Side-chain swaps in a minibinder against a Bacillota ATPase domain protein

The target was a histidine kinase/HSP90-like ATPase domain-containing protein from Bacillota.

Target sequence: MKRENSESSDVSVFAENASFSEYSDFAAELPLISDYLTTVRLTTGGICAMRGIDVDYTEDIKVCVTEALLVLKRNGFARAKLLFAFSDGKISCRVLGVGKPVLREEKGDGLGEDEISFALLSALVEESRVKRDGETVAEIAFLA

Starting binder sequence: MDERERDFLFNREHFTYQARRIRKLLKLARSASSAASSFLREQIFKLIDEYAQFYQSNRSSFSDRERAEAESIFRALFELLAELR

A model of the two together, with the target as the first chain:
Amino acid sequence: MKRENSESSDVSVFAENASFSEYSDFAAELPLISDYLTTVRLTTGGICAMRGIDVDYTEDIKVCVTEALLVLKRNGFARAKLLFAFSDGKISCRVLGVGKPVLREEKGDGLGEDEISFALLSALVEESRVKRDGETVAEIAFLA
Amino acid sequence: MDERERDFLFNREHFTYQARRIRKLLKLARSASSAASSFLREQIFKLIDEYAQFYQSNRSSFSDRERAEAESIFRALFELLAELR
Repeated sequence: MKRENSESSDVSVFAENASFSEYSDFAAELPLISDYLTTVRLTTGGICAMRGIDVDYTEDIKVCVTEALLVLKRNGFARAKLLFAFSDGKISCRVLGVGKPVLREEKGDGLGEDEISFALLSALVEESRVKRDGETVAEIAFLA
Repeated sequence: MDERERDFLFNREHFTYQARRIRKLLKLARSASSAASSFLREQIFKLIDEYAQFYQSNRSSFSDRERAEAESIFRALFELLAELR
């Protein structure tokens, strides 16, 4: 989170309010189908290039955006919203599931894969955050 | 060849994404604790197996650069296996 007004007093475990700003400089909404993953990566690349982020770090950010979308798909969302905001030479990214998630009984197969996605996020970007609605992951955000 | 195979064969960005993802996962597995490393390695092997099947099934459609990238990933896997011995 790790958003800014943290005097470290924000270590509570209660449900997160939107600690990343709702403000966005760029927003897109897309179906969570594999056909759009390339489009998302190209869009992310364009945004990173526009902000002067180096090529290697841009590729890591693309991985993070893609992992966030995959997590939301595994959690039953048919659509997601991708929000970028720019501040102090950094990019914040919020990826939100849209609509009510529909989970199937075989959904449990995806829980281990979500942990892989979270591990990648924590390794590749400075801060990351996961918000849940009940047991369903409904938002993933990170600061690059 | 049906439309899904054709679309898949021409999706170079997706292939590159998988290669980069696997390399990052391999680095995580090398640095993880014993229990976490064992779980990650199992998932990585599943992903490598899928990646190898995709590569072999579509090898003639890839450029020399794409083939070199796939073989670099396979080398990294073999180096991980050798390190674990």

None of these binders was made or assayed, and all structures and outcomes were computed.

Mutant 1. In the predictions, Lys24His appeared to boost binding. Lys24, on the binder's first helix, had formed a salt bridge with target Asp60 and rested against target Leu124. Histidine kept both partners, reaching the aspartate through a hydrogen bond, which suggested that a full positive charge was unnecessary here. This mutant became the working design.

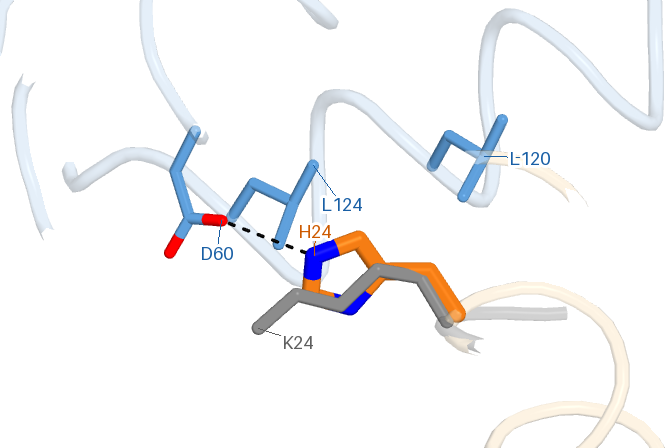
Lys24His, with the old side chain in gray, the new one in orange and target Asp60, Leu120 and Leu124 in blue. Throughout, dashed lines are the polar contacts of just the one model drawn; the text follows the consensus of the predictions, so the two can differ.

Mutant 2. With Arg21His, Leu28Tyr and Ile44Tyr, the complex was predicted to form far less readily. On helix 1, Arg21 had paired with target Glu67, and Leu28 had lain against target Ala119 and Leu120; Ile44, on helix 2, had no regular partner. The mutant could not be placed reliably on the target. A lost salt bridge or crowding by the tyrosines might have been responsible, and all three swaps were dropped.

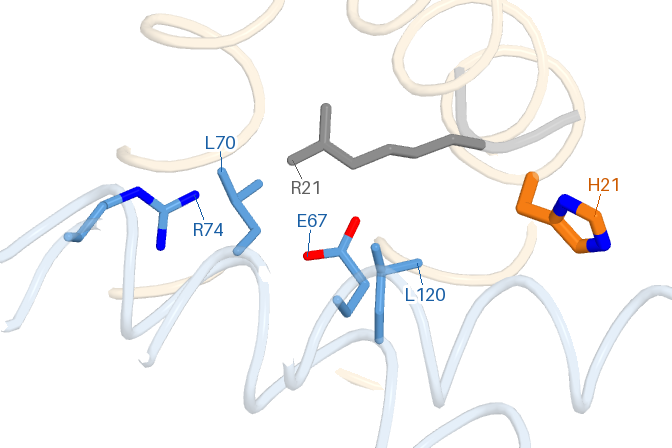
Arg21His, laid onto the earlier pose, near target Glu67, Leu70, Arg74 and Leu120.

Mutant 3. Following Gln43His, the binder was expected to hold the target about as tightly as the working design. Histidine at this helix 2 position preserved the contact with target Ile116 and also reached target Glu113. The added contact brought no evident benefit, and Gln43 stayed.

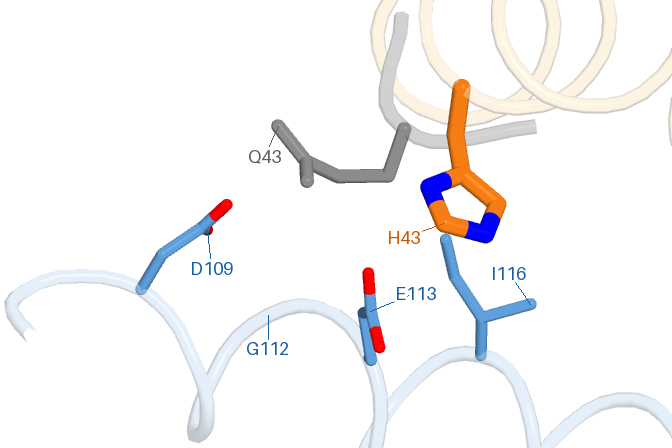
Gln43His beside target Asp109, Gly112, Glu113 and Ile116.

Mutant 4. The binder with Arg20Gly was predicted to bind less avidly than the working design. From helix 1, Arg20 had formed salt bridges with target Asp56 and Asp60, hydrogen-bonded to the Asp56 backbone and leaned on target Glu59 and Val63. The mutant gave no dependable pose and was rejected. Glycine offered that acidic patch no side chain and may also have loosened the helix.

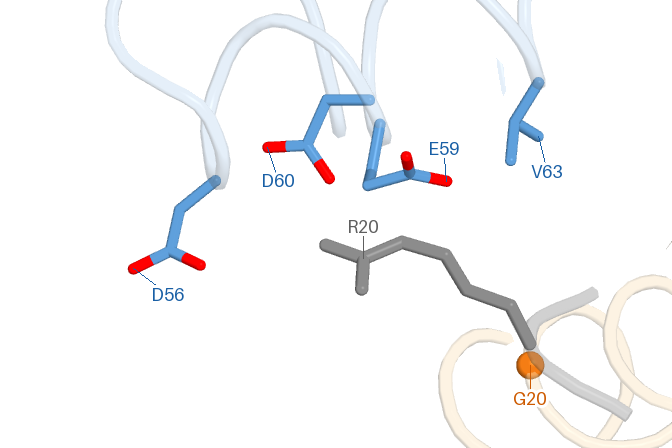
Arg20Gly opposite target Asp56, Glu59, Asp60 and Val63.

Mutant 5. Together, Glu13Asp and Ser33Asn appeared to strengthen the modelled binding. Glu13, on helix 1, had only grazed target Thr38. In a shifted pose, the shorter aspartate hydrogen-bonded to that threonine and formed a salt bridge with target Arg41. Binder loop position 33 had no lasting target contact before or after, making Asp13 the likelier contributor, though it was not tried alone. Both swaps were kept.

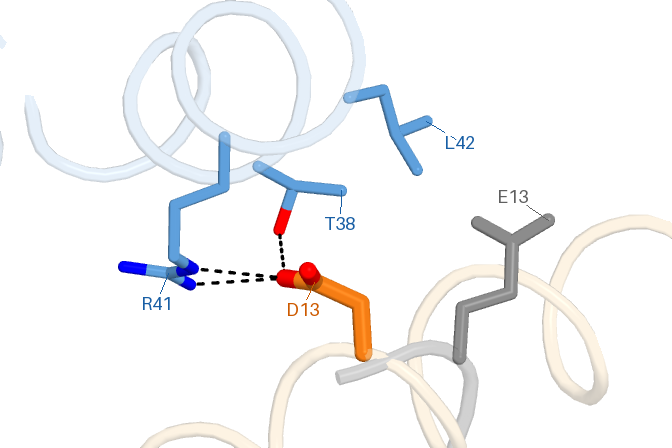
Glu13Asp near target Thr38, Arg41 and Leu42, with the old binder laid onto the new pose.

Mutant 6. After Tyr17Ser and Leu28Met, both on helix 1, the complex was expected to form less readily. The tyrosine had spanned target Arg41, Val63 and Thr66, whereas serine reached only Arg41. Methionine retained the contacts with target Ala119 and Leu120. The pose shifted, and binder Asp13 and Phe39 lost their packing against target Arg41 and Gly112, respectively. Removing the broad aromatic ring seemed the more probable cause, and neither swap was kept.

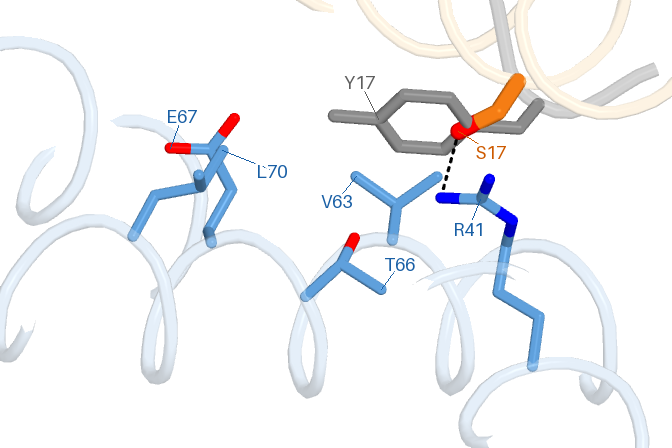
Tyr17Ser facing target Arg41, Val63, Thr66, Glu67 and Leu70.

Mutant 7. Following Arg20Asn, Ser38Arg and Lys46Asp, the binder was predicted to bind more tightly. Asn20 gave up the arginine's salt bridges but hydrogen-bonded to target Asp60 and the backbone of target Glu59, while still touching Val63. Nearby, binder Arg21 settled against target Val63, and binder His24 against target Asp60. A compact polar residue thus seemed able to serve the acidic patch. The other two swaps, on helix 2, made no regular target contact but could not be ruled out as contributors. All three entered the working design.

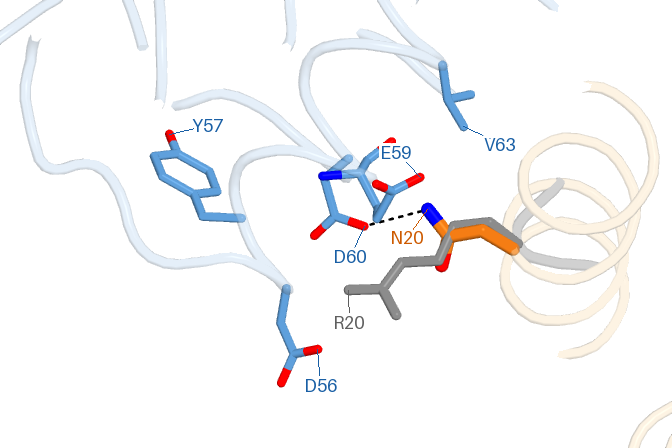
Arg20Asn among target Asp56, Tyr57, Glu59, Asp60 and Val63.

Mutant 8. The binder carrying Thr16Val, His24Asn and Leu40Tyr was expected to bind less avidly. Binder position 16 merely brushed target Glu59 with either residue. Asn24 stayed against target Leu124 but lost the hydrogen bond to target Asp60, and Tyr40, on helix 2, lost the leucine's contact with target Ile116. Binder Arg21 also left target Val63. Either the polar or the hydrophobic losses could have mattered, and the swaps were discarded.

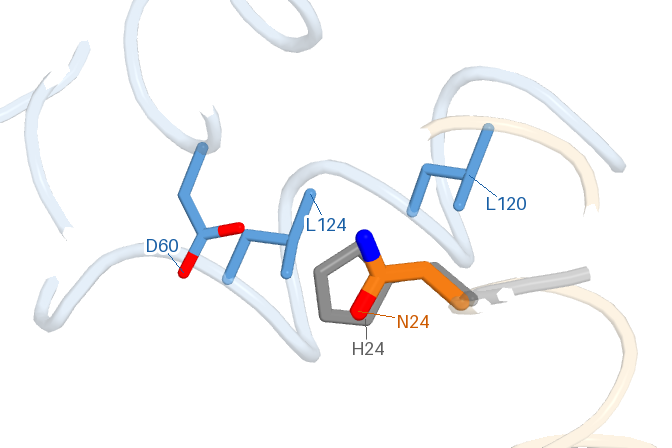
His24Asn beside target Asp60, Leu120 and Leu124.

Mutant 9. By computation, Phe10Leu with Leu25Val appeared to compromise binding. Both helix 1 positions kept their partners, Leu10 touching target Thr38 and Val25 touching target Leu120. Binder Arg21 gained contact with Leu120, while binder Asp13 stopped packing against target Arg41. The smaller side chains may have buried less surface, and valine generally suits helices less well than leucine. The working design was unchanged.

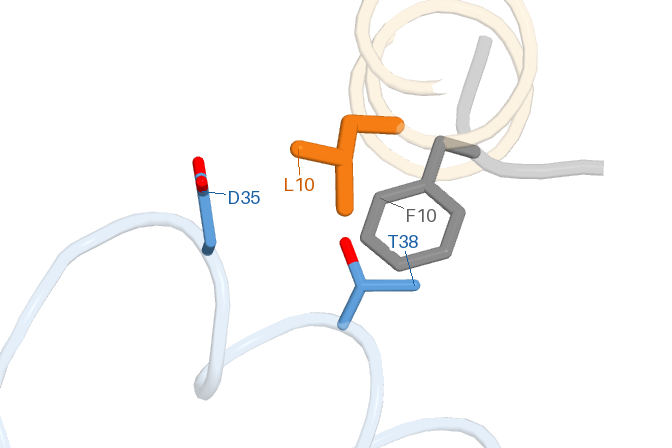
Phe10Leu next to target Asp35 and Thr38.

Mutant 10. With Asp13Glu, Tyr17Glu and Phe39Arg, the complex was predicted to form much less readily. No trustworthy pose emerged. Asp13 had engaged target Thr38 and Arg41, Tyr17 had covered target Arg41, Val63 and Thr66, and Phe39, on helix 2, had lain over target Gly112 and Ile116. Charged side chains were probably poor substitutes for rings on these partly nonpolar surfaces, though lengthening residue 13 may also have hurt. None was retained.

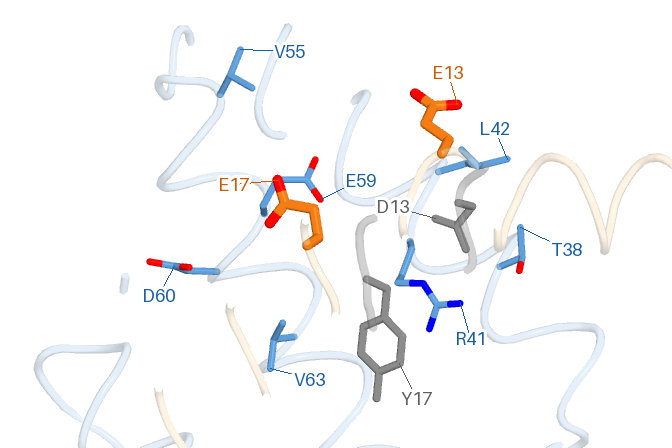
Tyr17Glu and Asp13Glu, laid onto the earlier pose, near target Thr38, Arg41, Glu59 and Val63.

Mutant 11. Following Phe10Gln and Leu25Trp, the binder was expected to bind far less tightly. Gln10 scarcely reached target Thr38, while Trp25 touched target Ile116 as well as Leu120. Along helix 1, Asp13 and His24 lost packing against target Arg41 and Asp60, and Asn20 lost its bond to the target Glu59 backbone. The bulky indole, the missing phenyl ring or both may have unseated the helix, and the pair was dropped.

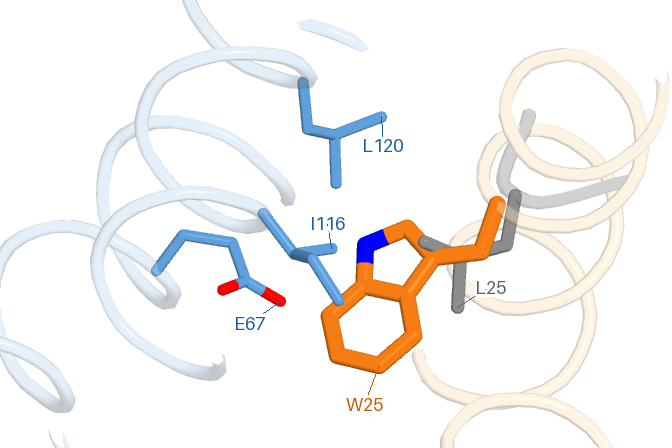
Leu25Trp near target Glu67, Ile116 and Leu120.

Mutant 12. The binder with Phe8Glu was predicted to bind about as avidly as the working design. Although this position lay on helix 1, neither side chain engaged the target consistently, which probably explained why so large a chemical change was tolerated. Phe8 remained.

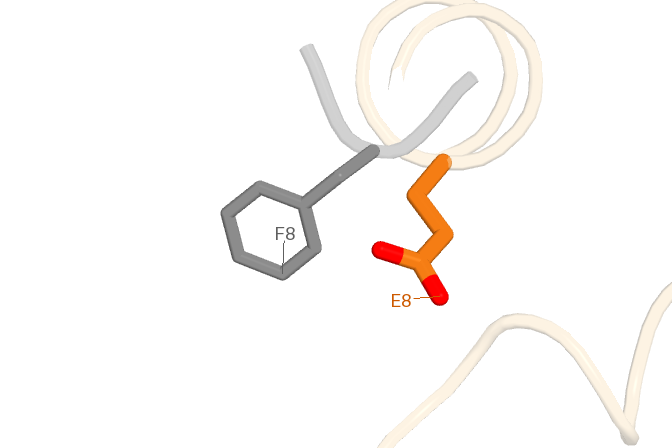
Phe8Glu, with no target residue close enough to be drawn.

Mutant 13. Leu9Arg, Leu28Ile and Phe39Tyr appeared to weaken the computed binding severely. Arg9 lost the leucine's contact with target Leu42, Ile28 moved from target Ala119 to Leu120 and Ala123, and Tyr39 no longer rested on target Gly112 and Ile116. Binder Phe10 also left target Thr38, although binder Arg21 gained target Leu120. Added polarity at nonpolar contacts was a plausible cause, but no swap was isolated. All were rejected.

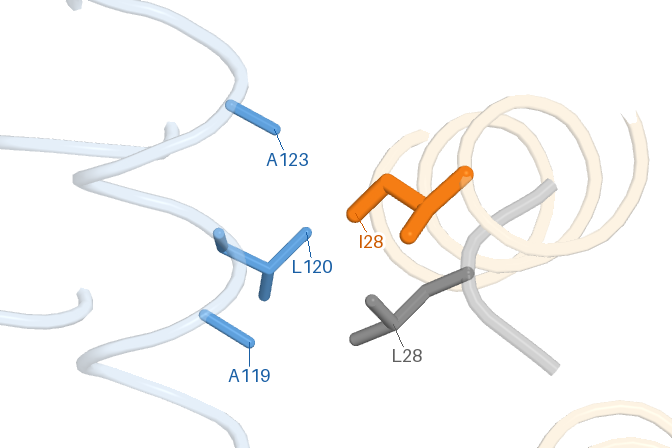
Leu28Ile beside target Ala119, Leu120 and Ala123.

Mutant 14. After Phe10Trp, His14Leu and Leu47Ile, the complex was expected to form more readily. Trp10 lay against target Thr38 as phenylalanine had, Leu14 skimmed target Arg41 as histidine had, and position 47 on helix 2 remained without a target partner. Binder Leu28 gained target Ala123, while binder His24 lost packing against target Asp60. The larger ring may have covered more surface, but the contacts did not clearly explain the gain. All three swaps were carried forward.

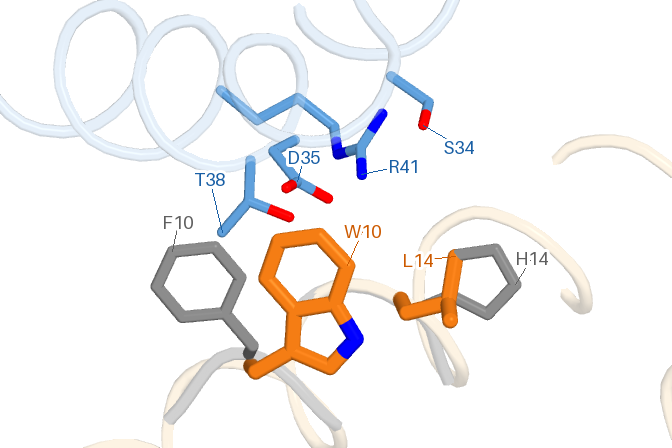
Phe10Trp and His14Leu near target Ser34, Asp35, Thr38 and Arg41.

Mutant 15. Following Asp13Gln, Arg21Asn and His24Phe, the binder was predicted to bind much less tightly. Asp13 and Arg21 had formed salt bridges with target Arg41 and Glu67, and His24 had hydrogen-bonded to target Asp60. Neutral amides cannot form ion pairs, nor can a phenyl ring supply that hydrogen bond, which may have been why no reliable pose was found. The working design stood.

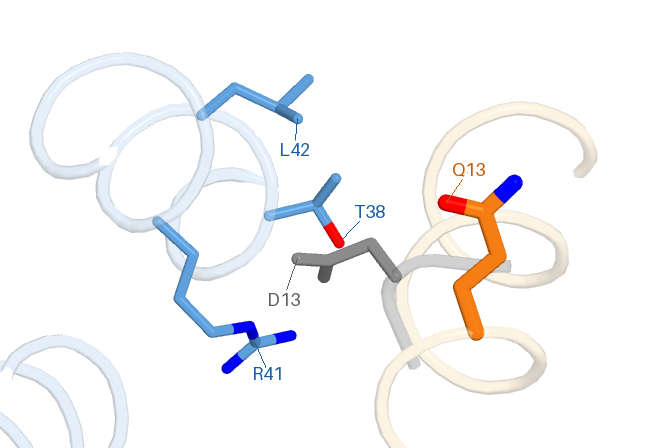
Asp13Gln, laid onto the earlier pose, beside target Thr38, Arg41 and Leu42.

Mutant 16. The binder with Glu79Arg was expected to bind less avidly. Neither residue at this helix 3 position had a lasting target contact, yet binder Leu28 lost target Ala123 and binder Phe39 lost target Gly112. The effect was presumably indirect, by a route the contacts did not reveal, and Glu79 stayed.

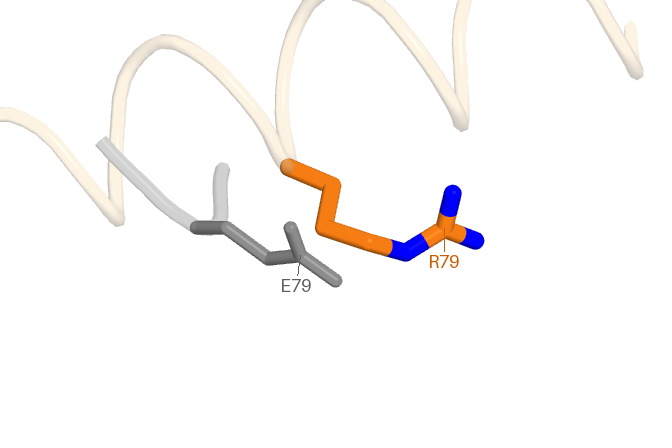
Glu79Arg, with the old binder laid onto the new pose and no target residue near enough to be drawn.

Mutant 17. In the predictions, Leu9Asp with Asn20Arg appeared to impair binding greatly. Arg20 regained its salt bridge to target Asp60 and its bond to the target Asp56 backbone, while binder position 9 had no regular partner in either design. However, the pose shifted: binder Trp10 left target Thr38 for Leu37 and Leu70, and binder Asp13 lost packing against target Thr38 and Arg41. The new carboxylate may have disturbed that end of helix 1. The pair was discarded.

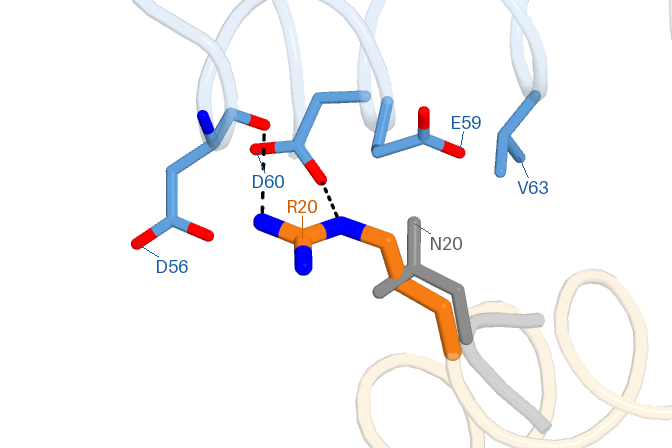
Asn20Arg facing target Asp56, Glu59, Asp60 and Val63.

Mutant 19 is preceded here by nothing further at position 20.

Mutant 18. With Arg21Ser and Leu25Val, the complex was predicted to form far less readily. Arg21 had paired with target Glu67 and Leu25 had touched target Leu120, but the mutant could not be positioned with confidence. Val25 had still allowed a defined pose in mutant 9, so the missing salt bridge was the stronger suspect, though the backgrounds differed. Neither swap was kept.

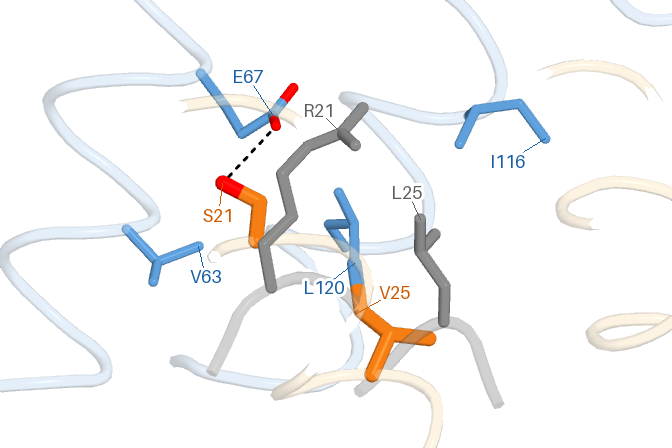
Arg21Ser and Leu25Val near target Val63, Glu67, Ile116 and Leu120.

Mutant 19. Following Asn20Arg, Ala68Arg and Ala76Arg, the binder was expected to bind more tightly. Arg20 formed salt bridges with target Asp56, Glu59 and Asp60. On helix 3, Arg76 also paired with Glu59, whereas Arg68 found no target partner. Binder Trp10 gained a hydrogen bond to the target Asp35 backbone, and binder Phe39 and Leu40 met target Leu111, although contacts with target Ala123 and Gly112 were lost. Extra positive charge plausibly suited the acidic patch, and the contrast with mutant 17 suggested that the accompanying swaps mattered. All three were kept.

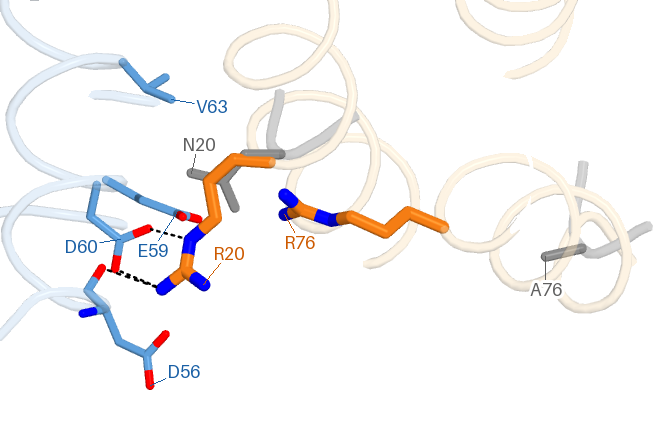
Asn20Arg and Ala76Arg opposite target Asp56, Glu59, Asp60 and Val63.

Mutant 19 was the best design overall, predicted to bind far better than the start through a confidently modelled interface. It carried Phe10Trp, Glu13Asp, His14Leu, Lys24His, Ser33Asn, Ser38Arg, Lys46Asp, Leu47Ile, Ala68Arg and Ala76Arg, with Arg20 restored.

Final binder sequence: MDERERDFLWNRDLFTYQARRIRHLLKLARSANSAASRFLREQIFDIIDEYAQFYQSNRSSFSDRERREAESIFRRLFELLAELR

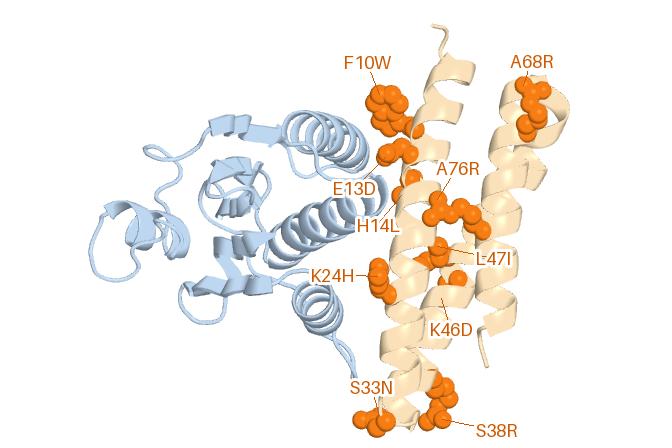
The final complex, with the target in pale blue, the binder in pale orange and side chains that differ from the start as orange spheres.

The predictions favored a binder whose first helix carried most of the interface. That helix offered a large aromatic residue at position 10 for target Asp35 and Thr38, aspartate at 13 for target Thr38 and Arg41, and tyrosine at 17 across target Arg41, Val63 and Thr66. The target's acidic Asp56, Glu59, Asp60 and Glu67 were best met by cations or hydrogen-bond donors: arginine or asparagine at binder position 20, arginine at 21, histidine at 24 and, from helix 3, arginine at 76. Binder Leu25, Leu28, Phe39 and Leu40 covered the nonpolar surface formed by target Leu111, Ile116, Ala119 and Leu120.

The predictions disfavored glycine at binder position 20 and arginine at 79. On the less direct evidence of combined swaps, they also disfavored removing the charges at 13 and 21, losing the rings at 10 and 17, breaking the hydrogen bond from 24, and changing the size or polarity of the residues that covered the nonpolar surface.